Student: The target is a bacterial MerR family transcriptional regulator: MPYNNFSTEKEDQYAQEAKERWGNTEAYKQSQERYGKLTKAEKEEMKVDADIWMKHVASQMLHGATSAIMQELIAQHYNSLRAFYEPNLEMYRGLAEMYVADTRFKAYYEKYAVGLAQVMHDAMLHYVDTRTAKK

The starting binder is a nanobody: QVQLQESGGGLVQAGGSLRLSCAASGSILSNLVMGWYRQAPGKLRELVAAILPDGAAIYADSVKGRFTISRDNAKNTVYLQMNSLKAEDTAVYYCNAKQTTEYTYEKYWGQGTQVTVSS

The predicted pose of the binder on its target:
């Protein structure tokens, strides 16, 4: 089933993973509040936006995880988290690790393209590394 | 800070063709995605087609083979060529644009243009 129907497995799994990894964090509380306030129309728009983004990143993955286009797409992905909570780089690294470690998240990305979960992981880590290396 | 200007809607016979245009202006970034959505009365707004900055196109299943989206990057203008129109294509068509920075995800909508397909 598509991830962006929110009885959907992906949104439930992500919220559950955030709870297990971050517990009583502001991010988890924010995600419960922000998602719960969305109208049916807003949830459908997010579903469509996510699908477009997934197809976009799949179409560009052969350029490599550190390419300019991939990093622009990852910046869009990072920013999209604000619909749920306010992200930071440490949290984003944790998400990247989850995409390859959790077979459910991995399988979801692999539906769009073979190897997409690994590309996401590598691109997200590059995004984080280039911003933390400056310190 | 991005403005969208649509044109090209109207009344057309079933089986006919129509071409929509949407020009984007303002503070445009290289990651701008443009597209078309439509909304019939009592329905949720749905994606029709989108075109990525590199020209890759995405289509709803209901329009594949009949509609073509294209983009003139020099003018930041997207076109929707609609062929073999059917009554179920009747809707208000909205231009949409999306772009992002590290800190802001921006979405923009046109005012909509009516497409009416008479049977």

Where do they meet?

Tutor: On the target's helices. The nanobody's framework covers target Val48 and Ile52, its CDR2 loop lies around His56, and its CDR3 loop reaches from Glu45 and Asp49 across to Asn79 and Arg131. Numbering is sequential along each chain, not by an antibody scheme. Every structure here is predicted, and every binding outcome is inferred from those structures, never measured.

Student: Up, down, or flat: binding with tryptophan in place of Leu52 in the binder's CDR2?

Tutor: Down, by prediction. Leucine rests against target His56. Tryptophan keeps that contact, adds a hydrogen bond to it, and reaches target Ile52 and Lys55. Other contacts appear elsewhere, although binder Pro53 leaves His56. The ring may be too bulky, but the contacts alone don't explain the decline.

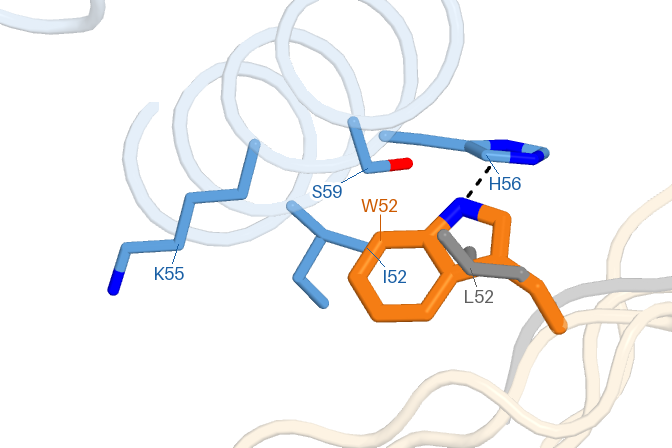
Tryptophan in place of Leu52 near target Ile52, Lys55 and His56, with the old side chain gray, the new one orange and target residues blue. In every panel, a dashed line is a polar contact in that particular model; a bond that most other predictions lack is treated as absent in the text.

Student: Rate arginine in place of both Thr100 and Glu102, with isoleucine in place of Tyr103, as positive, negative, or null for affinity.

Tutor: Negative, as modelled. In CDR3, Arg100 still meets target Gln76 but loses threonine's hydrogen bond to Asn79. Arg102 gives up the salt bridge to target Arg131, and position 103 stays peripheral. Reversing the charge beside Arg131 is a plausible cause, though this variant doesn't isolate it.

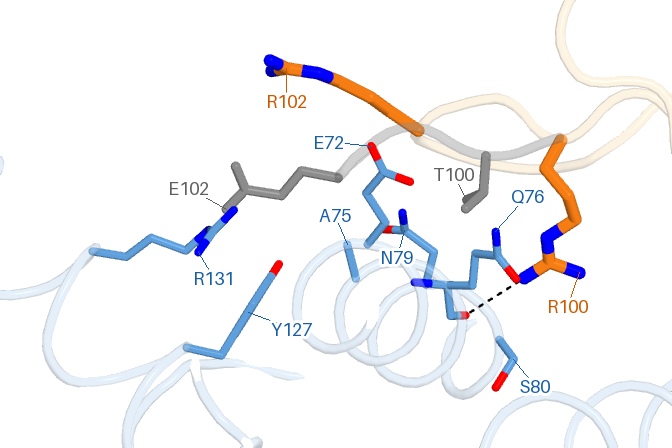
Arginine in place of Thr100 and Glu102, with target Gln76, Asn79 and Arg131.

Student: Should I expect serine in place of Asp54 to boost binding?

Tutor: No, expect no real change. This CDR2 aspartate hydrogen-bonds to target Gln60, which serine only grazes, so that bond seems dispensable.

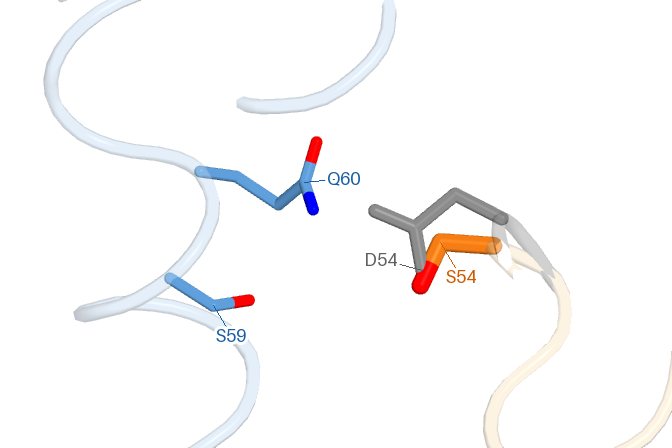
Serine in place of Asp54, beside target Ser59 and Gln60.

Student: Up, down, or flat with tyrosine in place of Val33, histidine in place of Lys98 and valine in place of Glu102?

Tutor: Predicted binding goes down. Tyr33 in CDR1 meets target Ile52 more fully than valine does, but the nanobody shifts and two salt bridges disappear: Lys98 to target Asp49, and Glu102 to target Arg131. Those losses may outweigh the added packing.

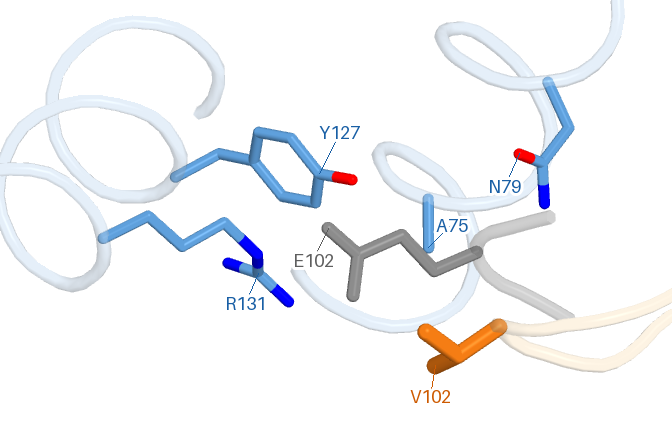
Valine in place of Glu102, with target Ala75, Tyr127 and Arg131.

Student: How would you rate isoleucine in place of Thr104: positive, negative, or null?

Tutor: Positive for predicted affinity, so this variant replaces the starting design as the incumbent, the one we build on. Either residue makes a backbone hydrogen bond to target Asn79. The gains lie elsewhere in CDR3: Thr100 and Thr101 add backbone hydrogen bonds to target Gln76 and Asn79 respectively, and Glu102 trades packing against target Arg131 for Ala75 while keeping its salt bridge. Isoleucine may favor a better-fitting loop shape.

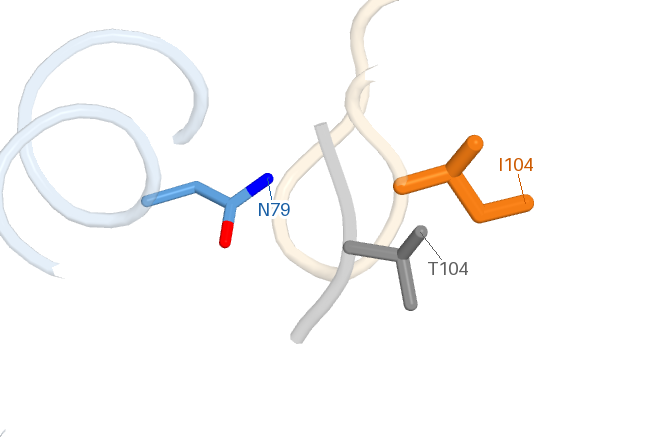
Isoleucine in place of Thr104, beside target Asn79.

Student: Should I expect a boost from phenylalanine in place of Ala56?

Tutor: No, expect about the same binding. This CDR2 alanine has no lasting contact, whereas the ring lies against target Lys55 and Ser59. Binder Asp54 gains a hydrogen bond to target His56, but binder Lys107 loses its salt bridge to Asp49. The changes may cancel, and the incumbent stays.

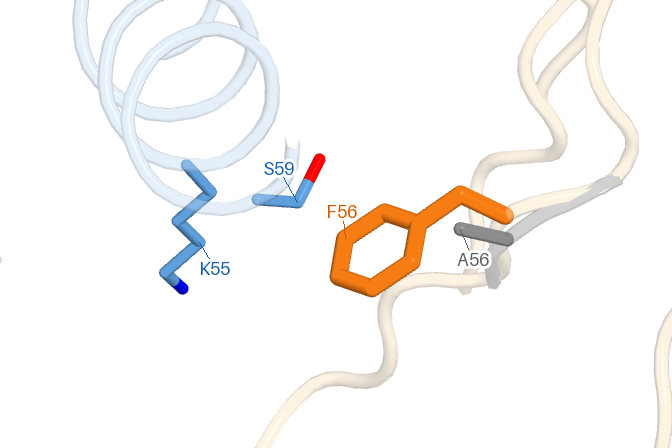
Phenylalanine in place of Ala56, with target Lys55 and Ser59.

Student: Up, down, or flat with isoleucine in place of Leu52?

Tutor: Flat, in the prediction. These equally sized hydrophobic side chains both lean on target His56, and their branching seems unimportant.

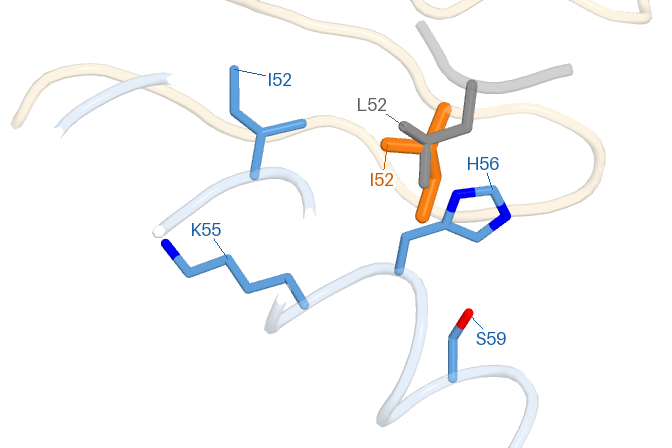
Isoleucine in place of binder Leu52, near target Ile52, Lys55 and His56.

Student: Rate aspartate in place of Leu52 for affinity.

Tutor: Strongly negative, by prediction. No reliable bound arrangement emerges, so there are no new contacts to read. Leucine sits against target His56, and putting a charge in that spot probably carries a heavy cost in shedding water.

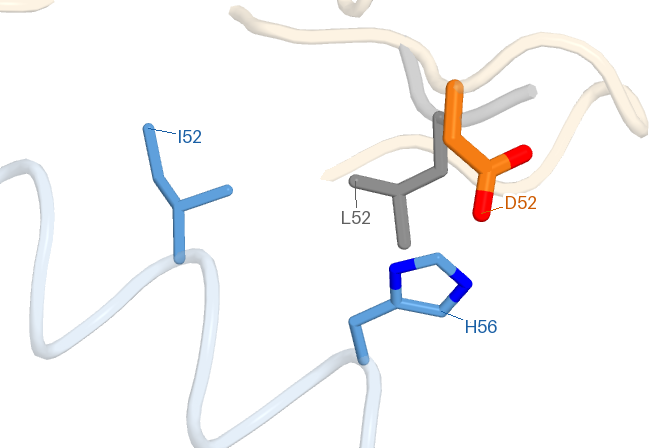
Aspartate in place of Leu52, overlaid on the incumbent's pose beside target Ile52 and His56.

Student: Should binding improve with glutamate in place of Val33, proline in place of Leu52 and tyrosine in place of Glu102?

Tutor: No, expect a steep decline. This variant cannot be placed on the target with confidence. It puts a charge near target Ile52, replaces the leucine against His56 with a backbone-constraining residue, and removes the carboxylate that engages target Tyr127 and Arg131. Any of these could contribute.

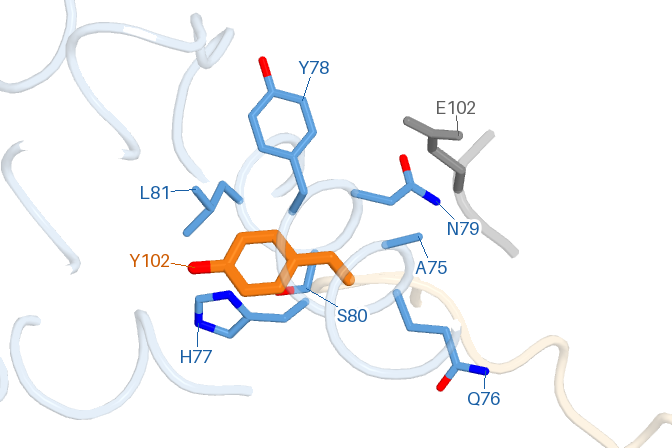
Tyrosine in place of Glu102, overlaid on the incumbent's pose near target Ala75, Gln76 and Asn79.

Student: Up, down, or flat with alanine in place of Leu52, phenylalanine in place of Ala56 and isoleucine in place of Thr100?

Tutor: Up, as computed, and all three enter the incumbent. Ala52 largely withdraws from target His56, while Phe56 covers it along with Lys55 and Ser59. Binder Asp54 moves its hydrogen bond from target Gln60 to His56, Ile100 keeps threonine's contacts with target Gln76, and some framework packing is lost. Since Phe56 alone is neutral, the smaller residue at 52 may give its ring room, but Ile100 could also contribute.

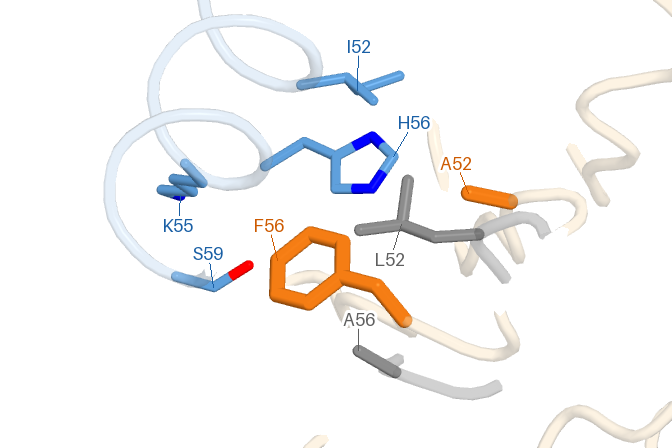
Phenylalanine in place of Ala56 and alanine in place of Leu52, with target Lys55, His56 and Ser59.

Student: Is phenylalanine in place of Ile100 positive, negative, or null?

Tutor: Null for predicted affinity. It keeps the packing and backbone hydrogen bond with target Gln76 and also reaches Ser80. There seems to be room for a ring but little reward, so isoleucine stays.

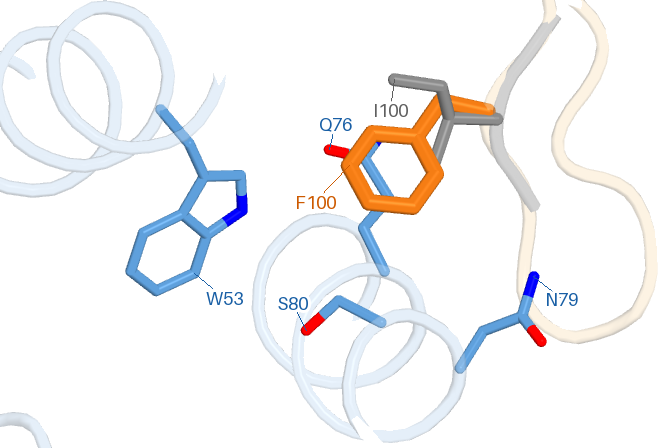
Phenylalanine in place of Ile100, with target Trp53, Gln76 and Ser80.

Student: Should I expect tyrosine in place of Thr101 to boost binding?

Tutor: No, expect a decline. Thr101 makes a backbone hydrogen bond to target Asn79. Tyrosine instead bonds backbone to backbone with target Ser80 and nestles among Ala50, Trp53, Gln76 and His77. Meanwhile binder Ile100 leaves target Gln76 for Asp49 and Trp53, and Glu102 leaves Ala75. Accommodating the ring may pull CDR3 out of a better arrangement.

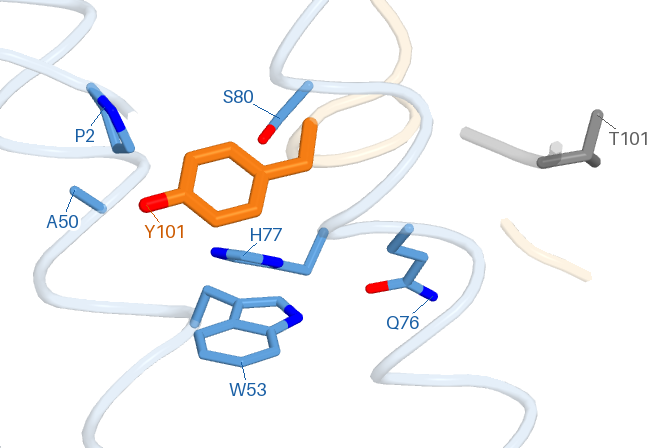
Tyrosine in place of Thr101 near target Trp53, His77 and Ser80, with the old binder overlaid on the new pose.

Student: Up, down, or flat with threonine in place of Asp54?

Tutor: Flat, as modelled. Threonine keeps the hydrogen bond to target His56 but loses the packing, which binder Ala52 picks up. As with serine, the negative charge seems unnecessary. The incumbent keeps aspartate.

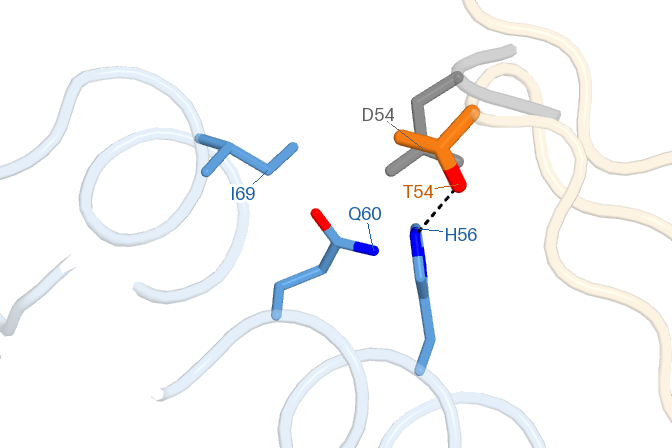
Threonine in place of Asp54, with target His56, Gln60 and Ile69.

Student: Rate valine in place of Ile58 as positive, negative, or null.

Tutor: Positive for computed affinity, and valine is carried forward. Both side chains sit in CDR2 against target Ile52 and Lys55. Being one carbon smaller may ease the fit, but the unchanged contacts offer no explanation.

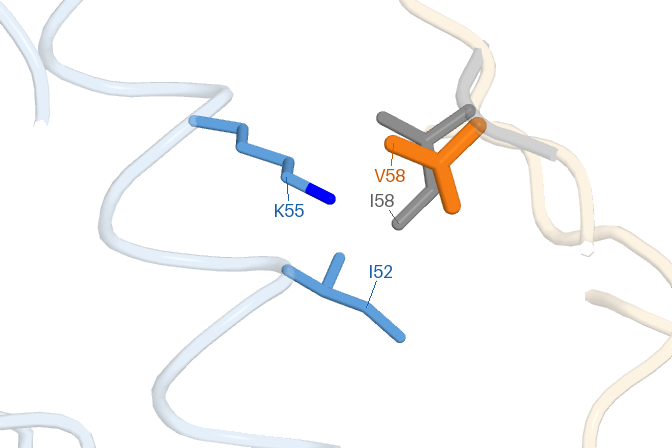
Valine in place of Ile58, beside target Ile52 and Lys55.

Student: Should I expect a boost from serine in place of Pro53, asparagine in place of Tyr105 and arginine in place of Lys107?

Tutor: No, expect little change, so the incumbent stands. Position 53 has no stable contact either way. Asn105 loses tyrosine's hydrogen bond to target Asp49, while Arg107 keeps the salt bridge to target Glu45 and adds one to Asp49. One may compensate for the other.

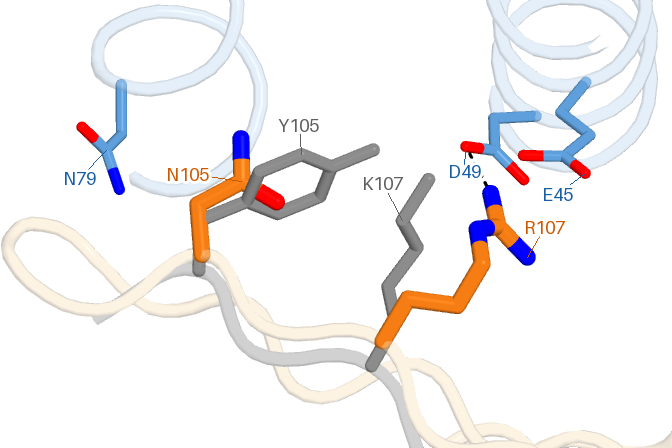
Arginine in place of Lys107 and asparagine in place of Tyr105, with target Glu45, Asp49 and Asn79.

Student: Up, down, or flat with valine in place of the binder's Ala50, leucine in place of Thr101 and serine in place of Tyr105?

Tutor: Down, by prediction. Val50 presses closer to target Ile52, but Ser105 loses the hydrogen bond to target Asp49. Leu101 trades the backbone bond to target Asn79 for packing against Phe6, Asp49, Trp53 and Ser80. The nanobody shifts, and Ile100 loses its backbone bond to target Gln76. The resemblance to Tyr101 suggests that bulk at 101 disturbs the loop, though the three substitutions aren't separated.

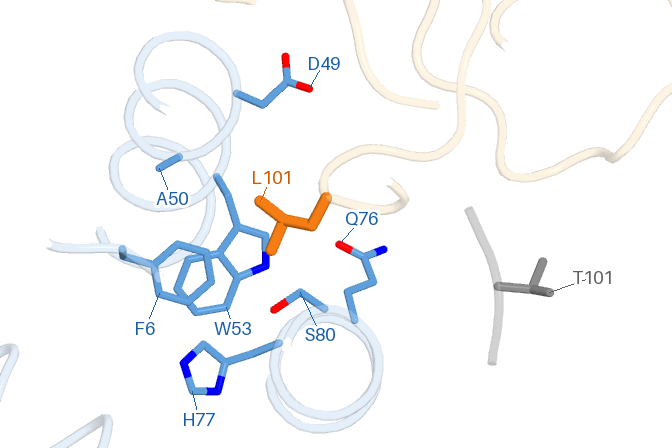
Leucine in place of Thr101 near target Phe6, Asp49, Trp53 and Ser80, with the old binder overlaid on the new pose.

Student: Which design is best overall?

Tutor: The one carrying Ala52, Phe56, Val58, Ile100 and Ile104. It is predicted to bind far better than the start, with a confidently modelled interface: QVQLQESGGGLVQAGGSLRLSCAASGSILSNLVMGWYRQAPGKLRELVAAIAPDGFAVYADSVKGRFTISRDNAKNTVYLQMNSLKAEDTAVYYCNAKQITEYIYEKYWGQGTQVTVSS

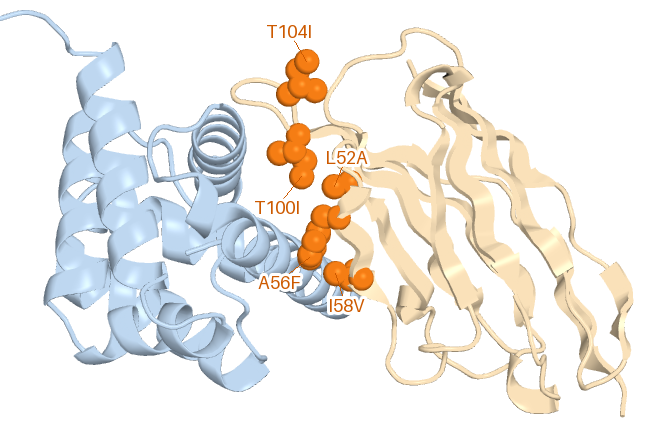
The whole final complex, with the target pale blue, the binder pale orange and side chains that differ from the start as orange spheres.

Student: So what does this target want from a binder?

Tutor: The predictions favor hydrophobic cover along the target helix from Val48 to Ser59. That comes from binder Leu47, a compact valine at 58, and phenylalanine at 56, which appears in an improved variant only together with Ala52 and Ile100. A small polar residue suffices at 54.

In CDR3, they favor complementary charges: Lys98 and Lys107 facing target Asp49 and Glu45, and Glu102 facing target Arg131 and Tyr127. Binder Tyr105 adds a hydrogen bond to Asp49. They also favor a loop whose backbone bonds to target Gln76 and Asn79, with isoleucine or phenylalanine at 100, a small threonine at 101 and isoleucine at 104.

They argue against aspartate or tryptophan at binder position 52 and against bulk at 101. Replacing Glu102 also looks risky, although that evidence comes only from combined substitutions. Extra contacts alone are a poor guide, especially when they cost CDR3 its backbone hydrogen bonds to Gln76 and Asn79.